Designing a minibinder against ribosomal protein bL9

The site on large ribosomal subunit protein bL9 from Candidatus Taylorbacteria poses a mixed chemical problem. Its strands and neighbouring helix set greasy side chains among charges and backbone groups, so a binder must cover the former without stranding the latter. All structures and binding effects here are computed, and none is measured.

Target sequence: MKVVLNQDIKGVGKKFEVKDVSDGYACNYLIPNKLAARASSSAIDEASKALSQIETRRKIQEDLVHKNLKSLAGASVIFAEKASERGHLFAGIHEDLIAAEIKKQLGVDLVPSFIFLEKPIKTVGGHEIKIKAKGEEAVVKIIVDRF

Starting binder, the initial running best: SPRLYRLARAIIERIAGYGVEYLQENVVRAMVERVAKREGLSEEEGRELYRIALELMEEEKARAARQ

Every swap is in the 67-residue binder, and residues numbered higher than that belong to the target. The binder approaches with Arg14 and Tyr18 on its first helix, Glu21, Tyr22 and Gln24 in a loop, and Asn26, Val27, Ala30, Met31 and Arg34 on its second helix.

Problem. Tell me whether R14V, E21L and Y22V together affect how the binder binds the target.

Solution. They seem to: predicted binding weakens greatly. Arg14 normally forms a salt bridge with the target's Asp145, Glu21 pairs with Lys141, and Tyr22 lies against Ser76, Lys141 and Ile143. Valine and leucine cannot pair with charges, and no reliable complex emerges. No single swap can be blamed.

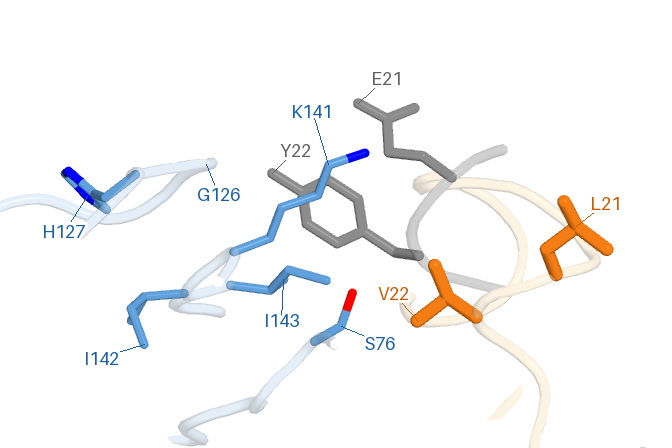
Y22V and E21L near target Ser76, Lys141 and Ile143, with old side chains gray, new ones orange and target residues blue. The close-ups each come from a single predicted structure, whose polar contacts are dashed; some don't hold up in repeat predictions, and the text doesn't count them.

Problem. What would you expect N26H to do to the strength of binding, if anything?

Solution. Probably weaken it sharply. Asn26 hydrogen-bonds to the target's Gln105 and Ser76 backbone while touching Leu106. With histidine, the binder has no dependable placement. The larger ring may be hard to accommodate in this design, though the contacts do not show why.

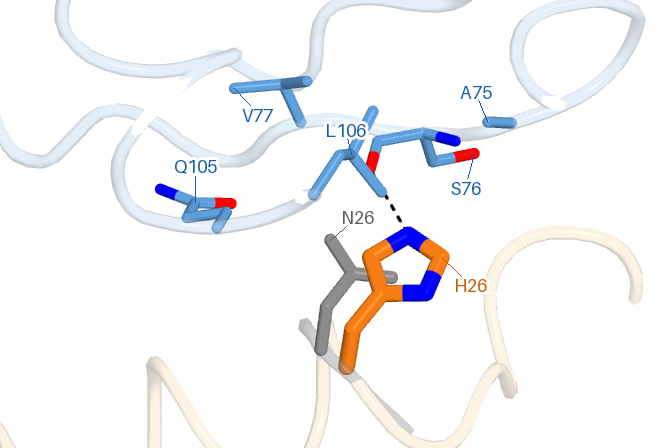
N26H beside target Ser76, Gln105 and Leu106.

Problem. I'm deciding whether to order the R14V, V27T, R34A variant. Does it bind better or worse than the running best?

Solution. Worse; predicted binding drops steeply. The swaps remove Arg14's salt bridge and Arg34's hydrogen bond to the target's Ile78 backbone, and add a hydroxyl where Val27 meets Ser76 and greasy Ile78. Any of these could explain why the binding arrangement becomes uncertain.

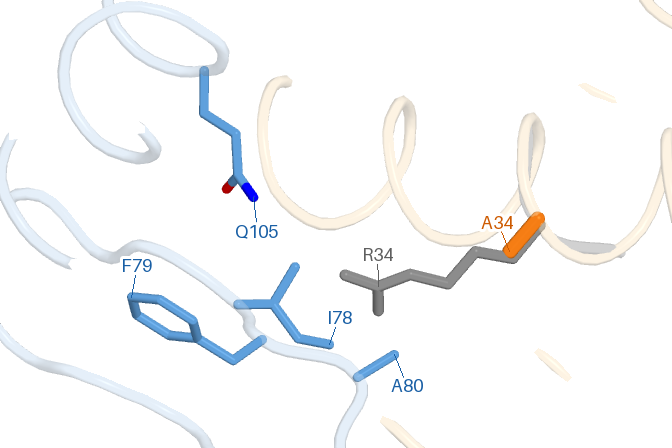
R34A, overlaid on the earlier pose, near target Ile78, Phe79 and Ala80.

Problem. Does combining A10G, Y22F and M31A compromise recognition of the target?

Solution. Yes, predicted recognition is compromised. Phe22 keeps tyrosine's contacts, and position 10 in the first helix has no steady contact either way. Ala31 gives up methionine's contact with the target's Ile78 and meets Phe147, as do binder Ile15 and Arg38. Meanwhile Arg14 loses its bond to the Arg146 backbone and its snug fit against Asp145, and Gln24 leaves Ala75. The gains apparently do not repay the losses.

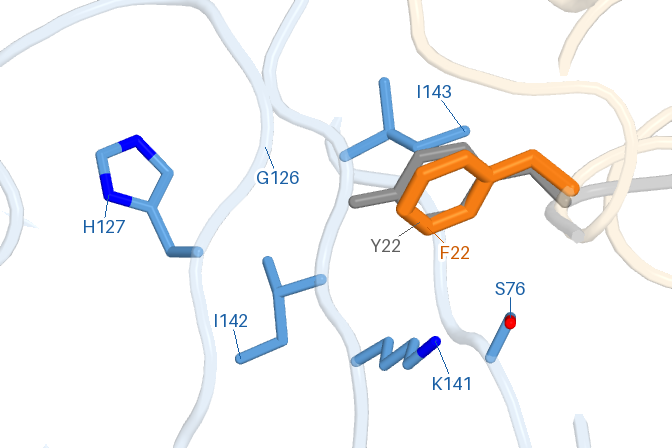
Y22F beside target Ser76, Lys141 and Ile143.

Problem. After the Y22S swap, does binding to the target go down?

Solution. No, predicted binding goes up instead, and by a lot. The ring's contacts with Ser76, Lys141 and Ile143 give way to a hydrogen bond from serine to the target's Lys141, and the backbone of binder Tyr18 now bonds to that lysine too. A small polar residue plausibly lets the loop settle better. Y22S is carried into the running best.

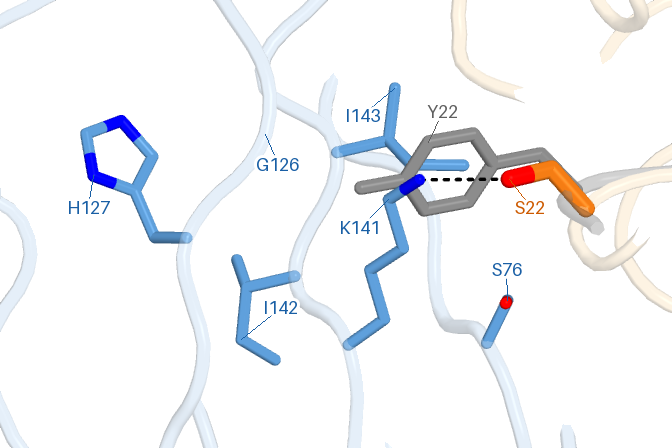
Y22S beside target Ser76, Lys141 and Ile143.

Problem. Tell me whether N26S affects how the binder binds the target.

Solution. It seems to: modelled binding weakens greatly. Where asparagine bonds to the target's Ser76 backbone and Gln105, serine only grazes these residues and Leu106. Binder Ala30 rests against Gln105 without making up the loss. Serine is probably too short to span this gap.

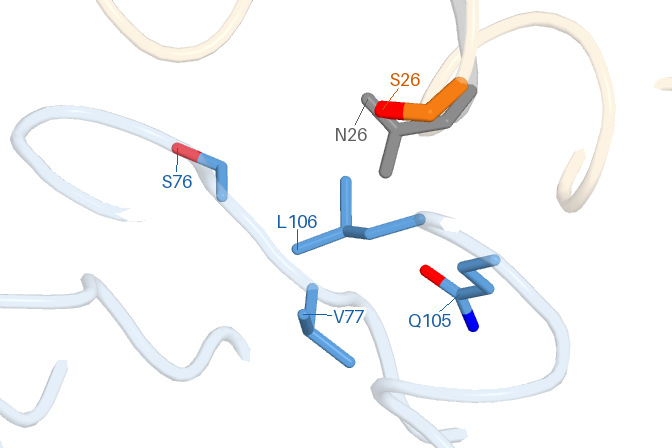
N26S near target Ser76, Gln105 and Leu106.

Problem. What would you expect R14Y, S22Q and N26W together to do to binding strength?

Solution. Probably weaken it severely. Tyrosine cannot replace Arg14's charge opposite the target's Asp145, glutamine lengthens the side chain bonded to Lys141, and tryptophan is far bulkier than Asn26. No trustworthy complex is predicted, and these possible costs cannot be separated.

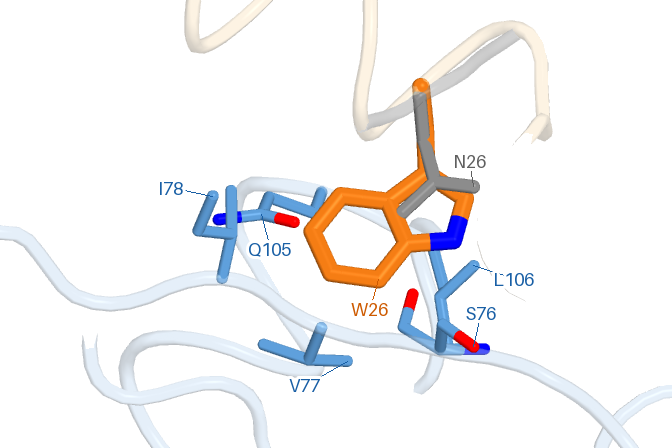
N26W, overlaid on the earlier pose, near target Ser76, Gln105 and Leu106.

Problem. I'm considering ordering the A10G, N26H, V32A variant. Does it bind better or worse than the running best?

Solution. Better; predicted binding improves. His26 keeps the bond to the target's Ser76 backbone and lies against Gln105 and Leu106, though asparagine's bond to Gln105 goes. Positions 10 and 32, in the first and second helices, have no steady target contact before or after. Elsewhere, Arg34 gains a salt bridge with Glu101, Ala30 meets Gln105, and Ser22 switches its bond from Lys141 to Ser76. Tyr18 leaves Gly125, and Gln24 loses its bond to the Ser76 side chain.

N26H alone fares badly in the Tyr22 design, so its effect appears to depend on context, whether Ser22 or the accompanying swaps. None of the three earns sole credit, and all join the running best.

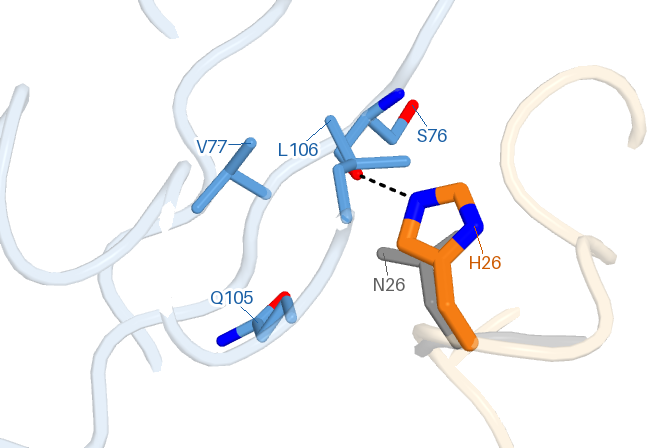
N26H near target Ser76, Val77, Gln105 and Leu106.

Problem. Does Q24E compromise recognition of the target?

Solution. Yes, predicted recognition is badly compromised. Gln24 in the loop bonds to the backbone of the target's Gly74 and Ser76 and touches Ala75. Glutamate has nearly the same shape, yet no convincing complex forms. Its charged side chain cannot donate hydrogen bonds, which this stretch of backbone probably requires.

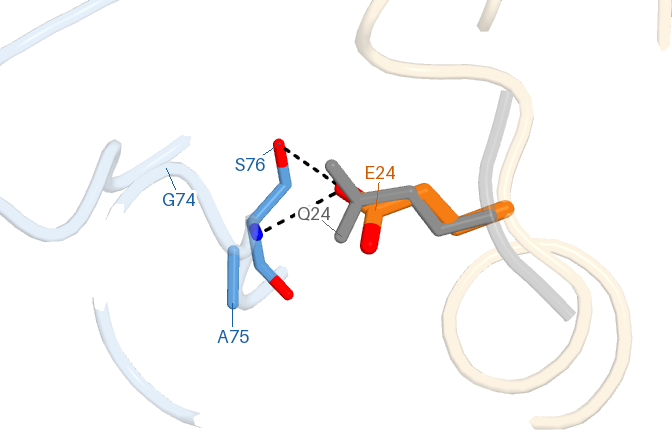
Q24E beside target Gly74, Ala75 and Ser76.

Problem. With Y18M, does binding go down?

Solution. Yes, it is predicted to go down sharply. Tyr18 covers the target's Ile143 and hydrogen-bonds to Asp145. Methionine is greasy but lacks both the flat ring and the hydroxyl, which may be why the binder finds no definite position.

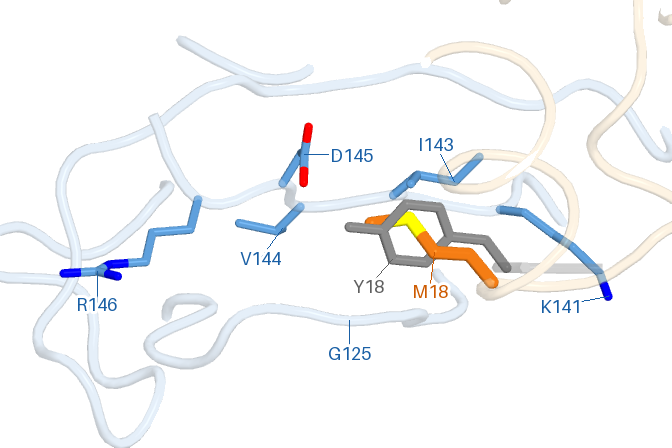
Y18M near target Lys141, Ile143 and Asp145.

Problem. Tell me whether R14Q, A30R and R34A together affect binding.

Solution. They seem to: predicted binding weakens greatly. The arginines that pair with the target's Asp145 and Glu101 both go, while a long charged side chain replaces little Ala30 against Gln105. The new arginine evidently does not compensate, as the modelled complex is unreliable. Lost charge pairs and crowding are both plausible causes.

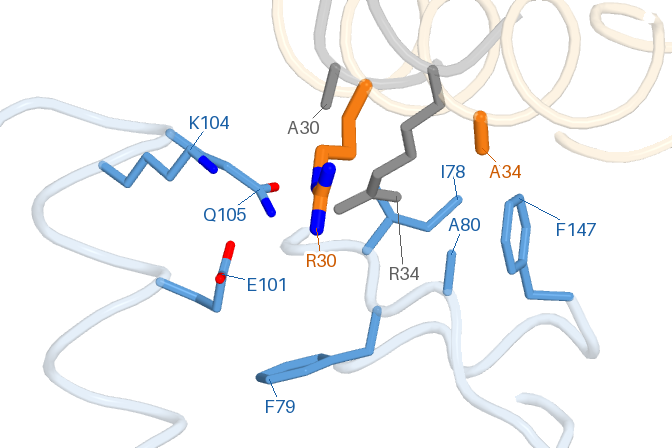
R34A and A30R near target Ile78, Ala80, Glu101 and Gln105.

Problem. What would you expect H26V to do to the strength of binding?

Solution. Probably weaken it greatly. His26 bonds to the target's Ser76 backbone while reaching Gln105 and Leu106, and with valine no secure fit is found. Short, branched and nonpolar, its side chain cannot supply that bond. Together with the serine result, this suggests that both reach and polarity matter.

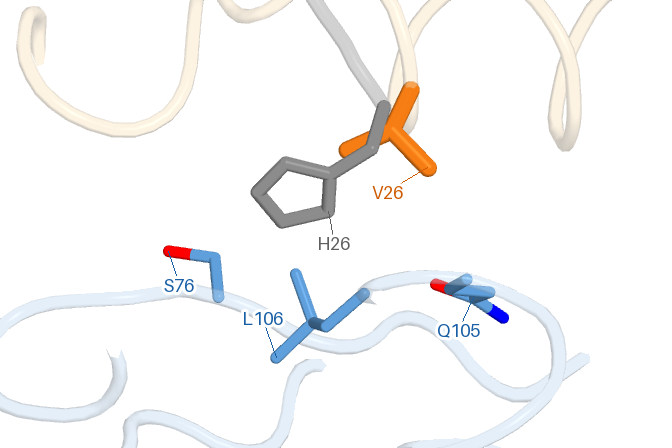
H26V beside target Ser76, Gln105 and Leu106.

Problem. Before I order the E21Y, S22G, A30G variant, does it bind better or worse than the running best?

Solution. Worse; predicted binding drops a long way. The swaps remove Glu21's charge opposite the target's Lys141, Ser22's hydroxyl at Ser76 and Ala30's methyl against Gln105. Glycines may also loosen the loop and helix. The binder's placement is left in doubt, with no one swap isolated.

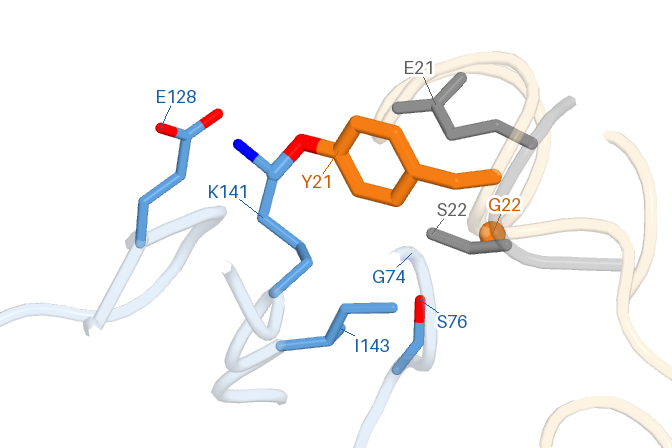
E21Y and S22G near target Ser76, Lys141 and Ile143.

Problem. Does combining Y18A, S22L and Q24L compromise recognition?

Solution. Yes, modelled recognition suffers heavily. The old side chains hydrogen-bond to the target's Asp145, Ser76 and Gly74, and the replacements are all nonpolar. Alanine also gives up the ring over Ile143. Leaving those polar groups unpartnered may explain why no credible complex results.

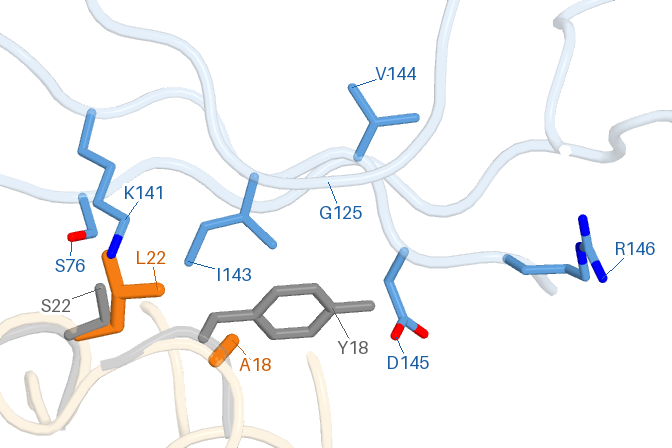
Y18A and S22L, overlaid on the earlier pose, near target Ser76, Ile143 and Asp145.

Problem. After Y18W, Q24R and R34Y, is binding to the target going down?

Solution. Yes, predicted binding falls steeply. Tryptophan removes the hydroxyl facing the target's Asp145, arginine replaces the compact amide at Gly74 and Ser76, and tyrosine cannot form Arg34's salt bridge with Glu101. The prediction settles on no clear arrangement, so blame cannot be divided.

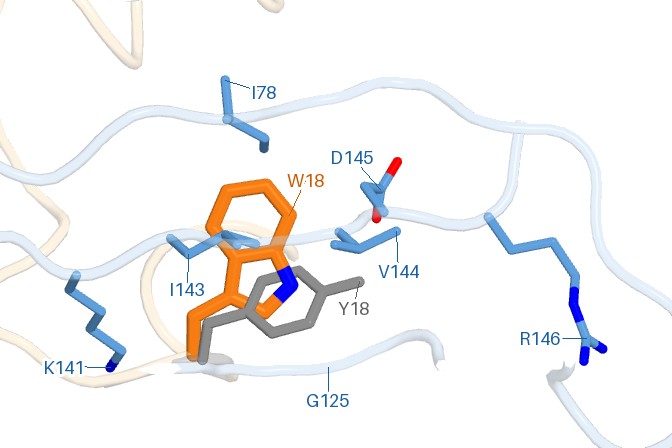
Y18W, overlaid on the earlier pose, near target Lys141, Ile143 and Asp145.

Problem. Tell me whether Y18W alone affects how the binder binds the target.

Solution. It seems to: computed binding weakens greatly, with no dependable complex. Tryptophan is aromatic and can donate a hydrogen bond, but it is wider and places its donor differently. Since methionine also fares badly, tyrosine's particular geometry probably suits covering the target's Ile143 while reaching Asp145.

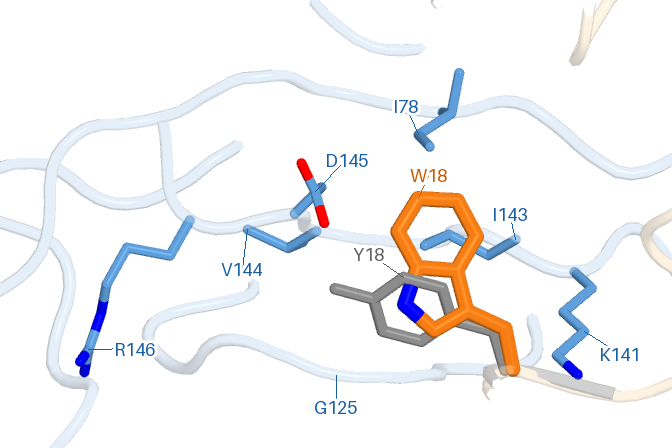
Y18W, overlaid on the earlier pose, beside target Gly125, Ile143 and Asp145.

The best design overall carries A10G, Y22S, N26H and V32A. It is predicted to bind far better than the start, with a confidently modelled interface.

Final binder: SPRLYRLARGIIERIAGYGVESLQEHVVRAMAERVAKREGLSEEEGRELYRIALELMEEEKARAARQ

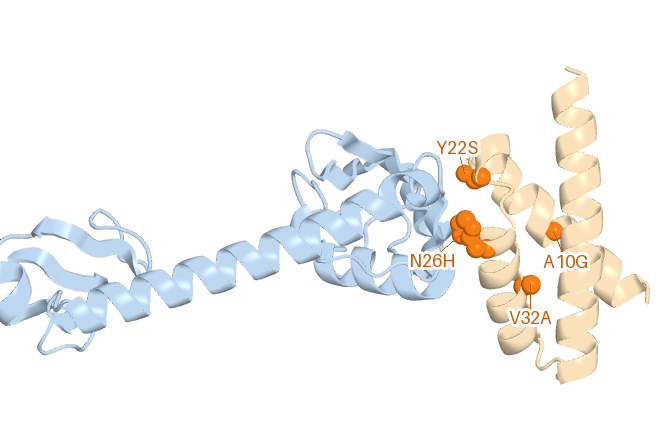
The whole final complex, with the target pale blue, the binder pale orange and side chains that differ from the start as orange spheres.

For this target, the predictions favor precisely placed polar groups around a modest greasy patch. On the binder, the clearest preferences are tyrosine at 18 for the target's Ile143 and Asp145, small polar serine at 22 near Ser76 and Lys141, and a neutral amide at 24 for the Gly74 and Ser76 backbone. Position 26 suits a medium-sized hydrogen bonder, either asparagine or, in the final design's context, histidine.

Binder Arg14, Glu21 and Arg34 complement the target's Asp145, Lys141 and Glu101, while Val27 and Met31 cover Ile78 and Ala30 fits against Gln105. These positions change only in combinations, so their individual importance is less certain. The predictions argue against removing those charge pairs, putting an acid at 24, using serine or valine at 26, or replacing Tyr18 with methionine or tryptophan.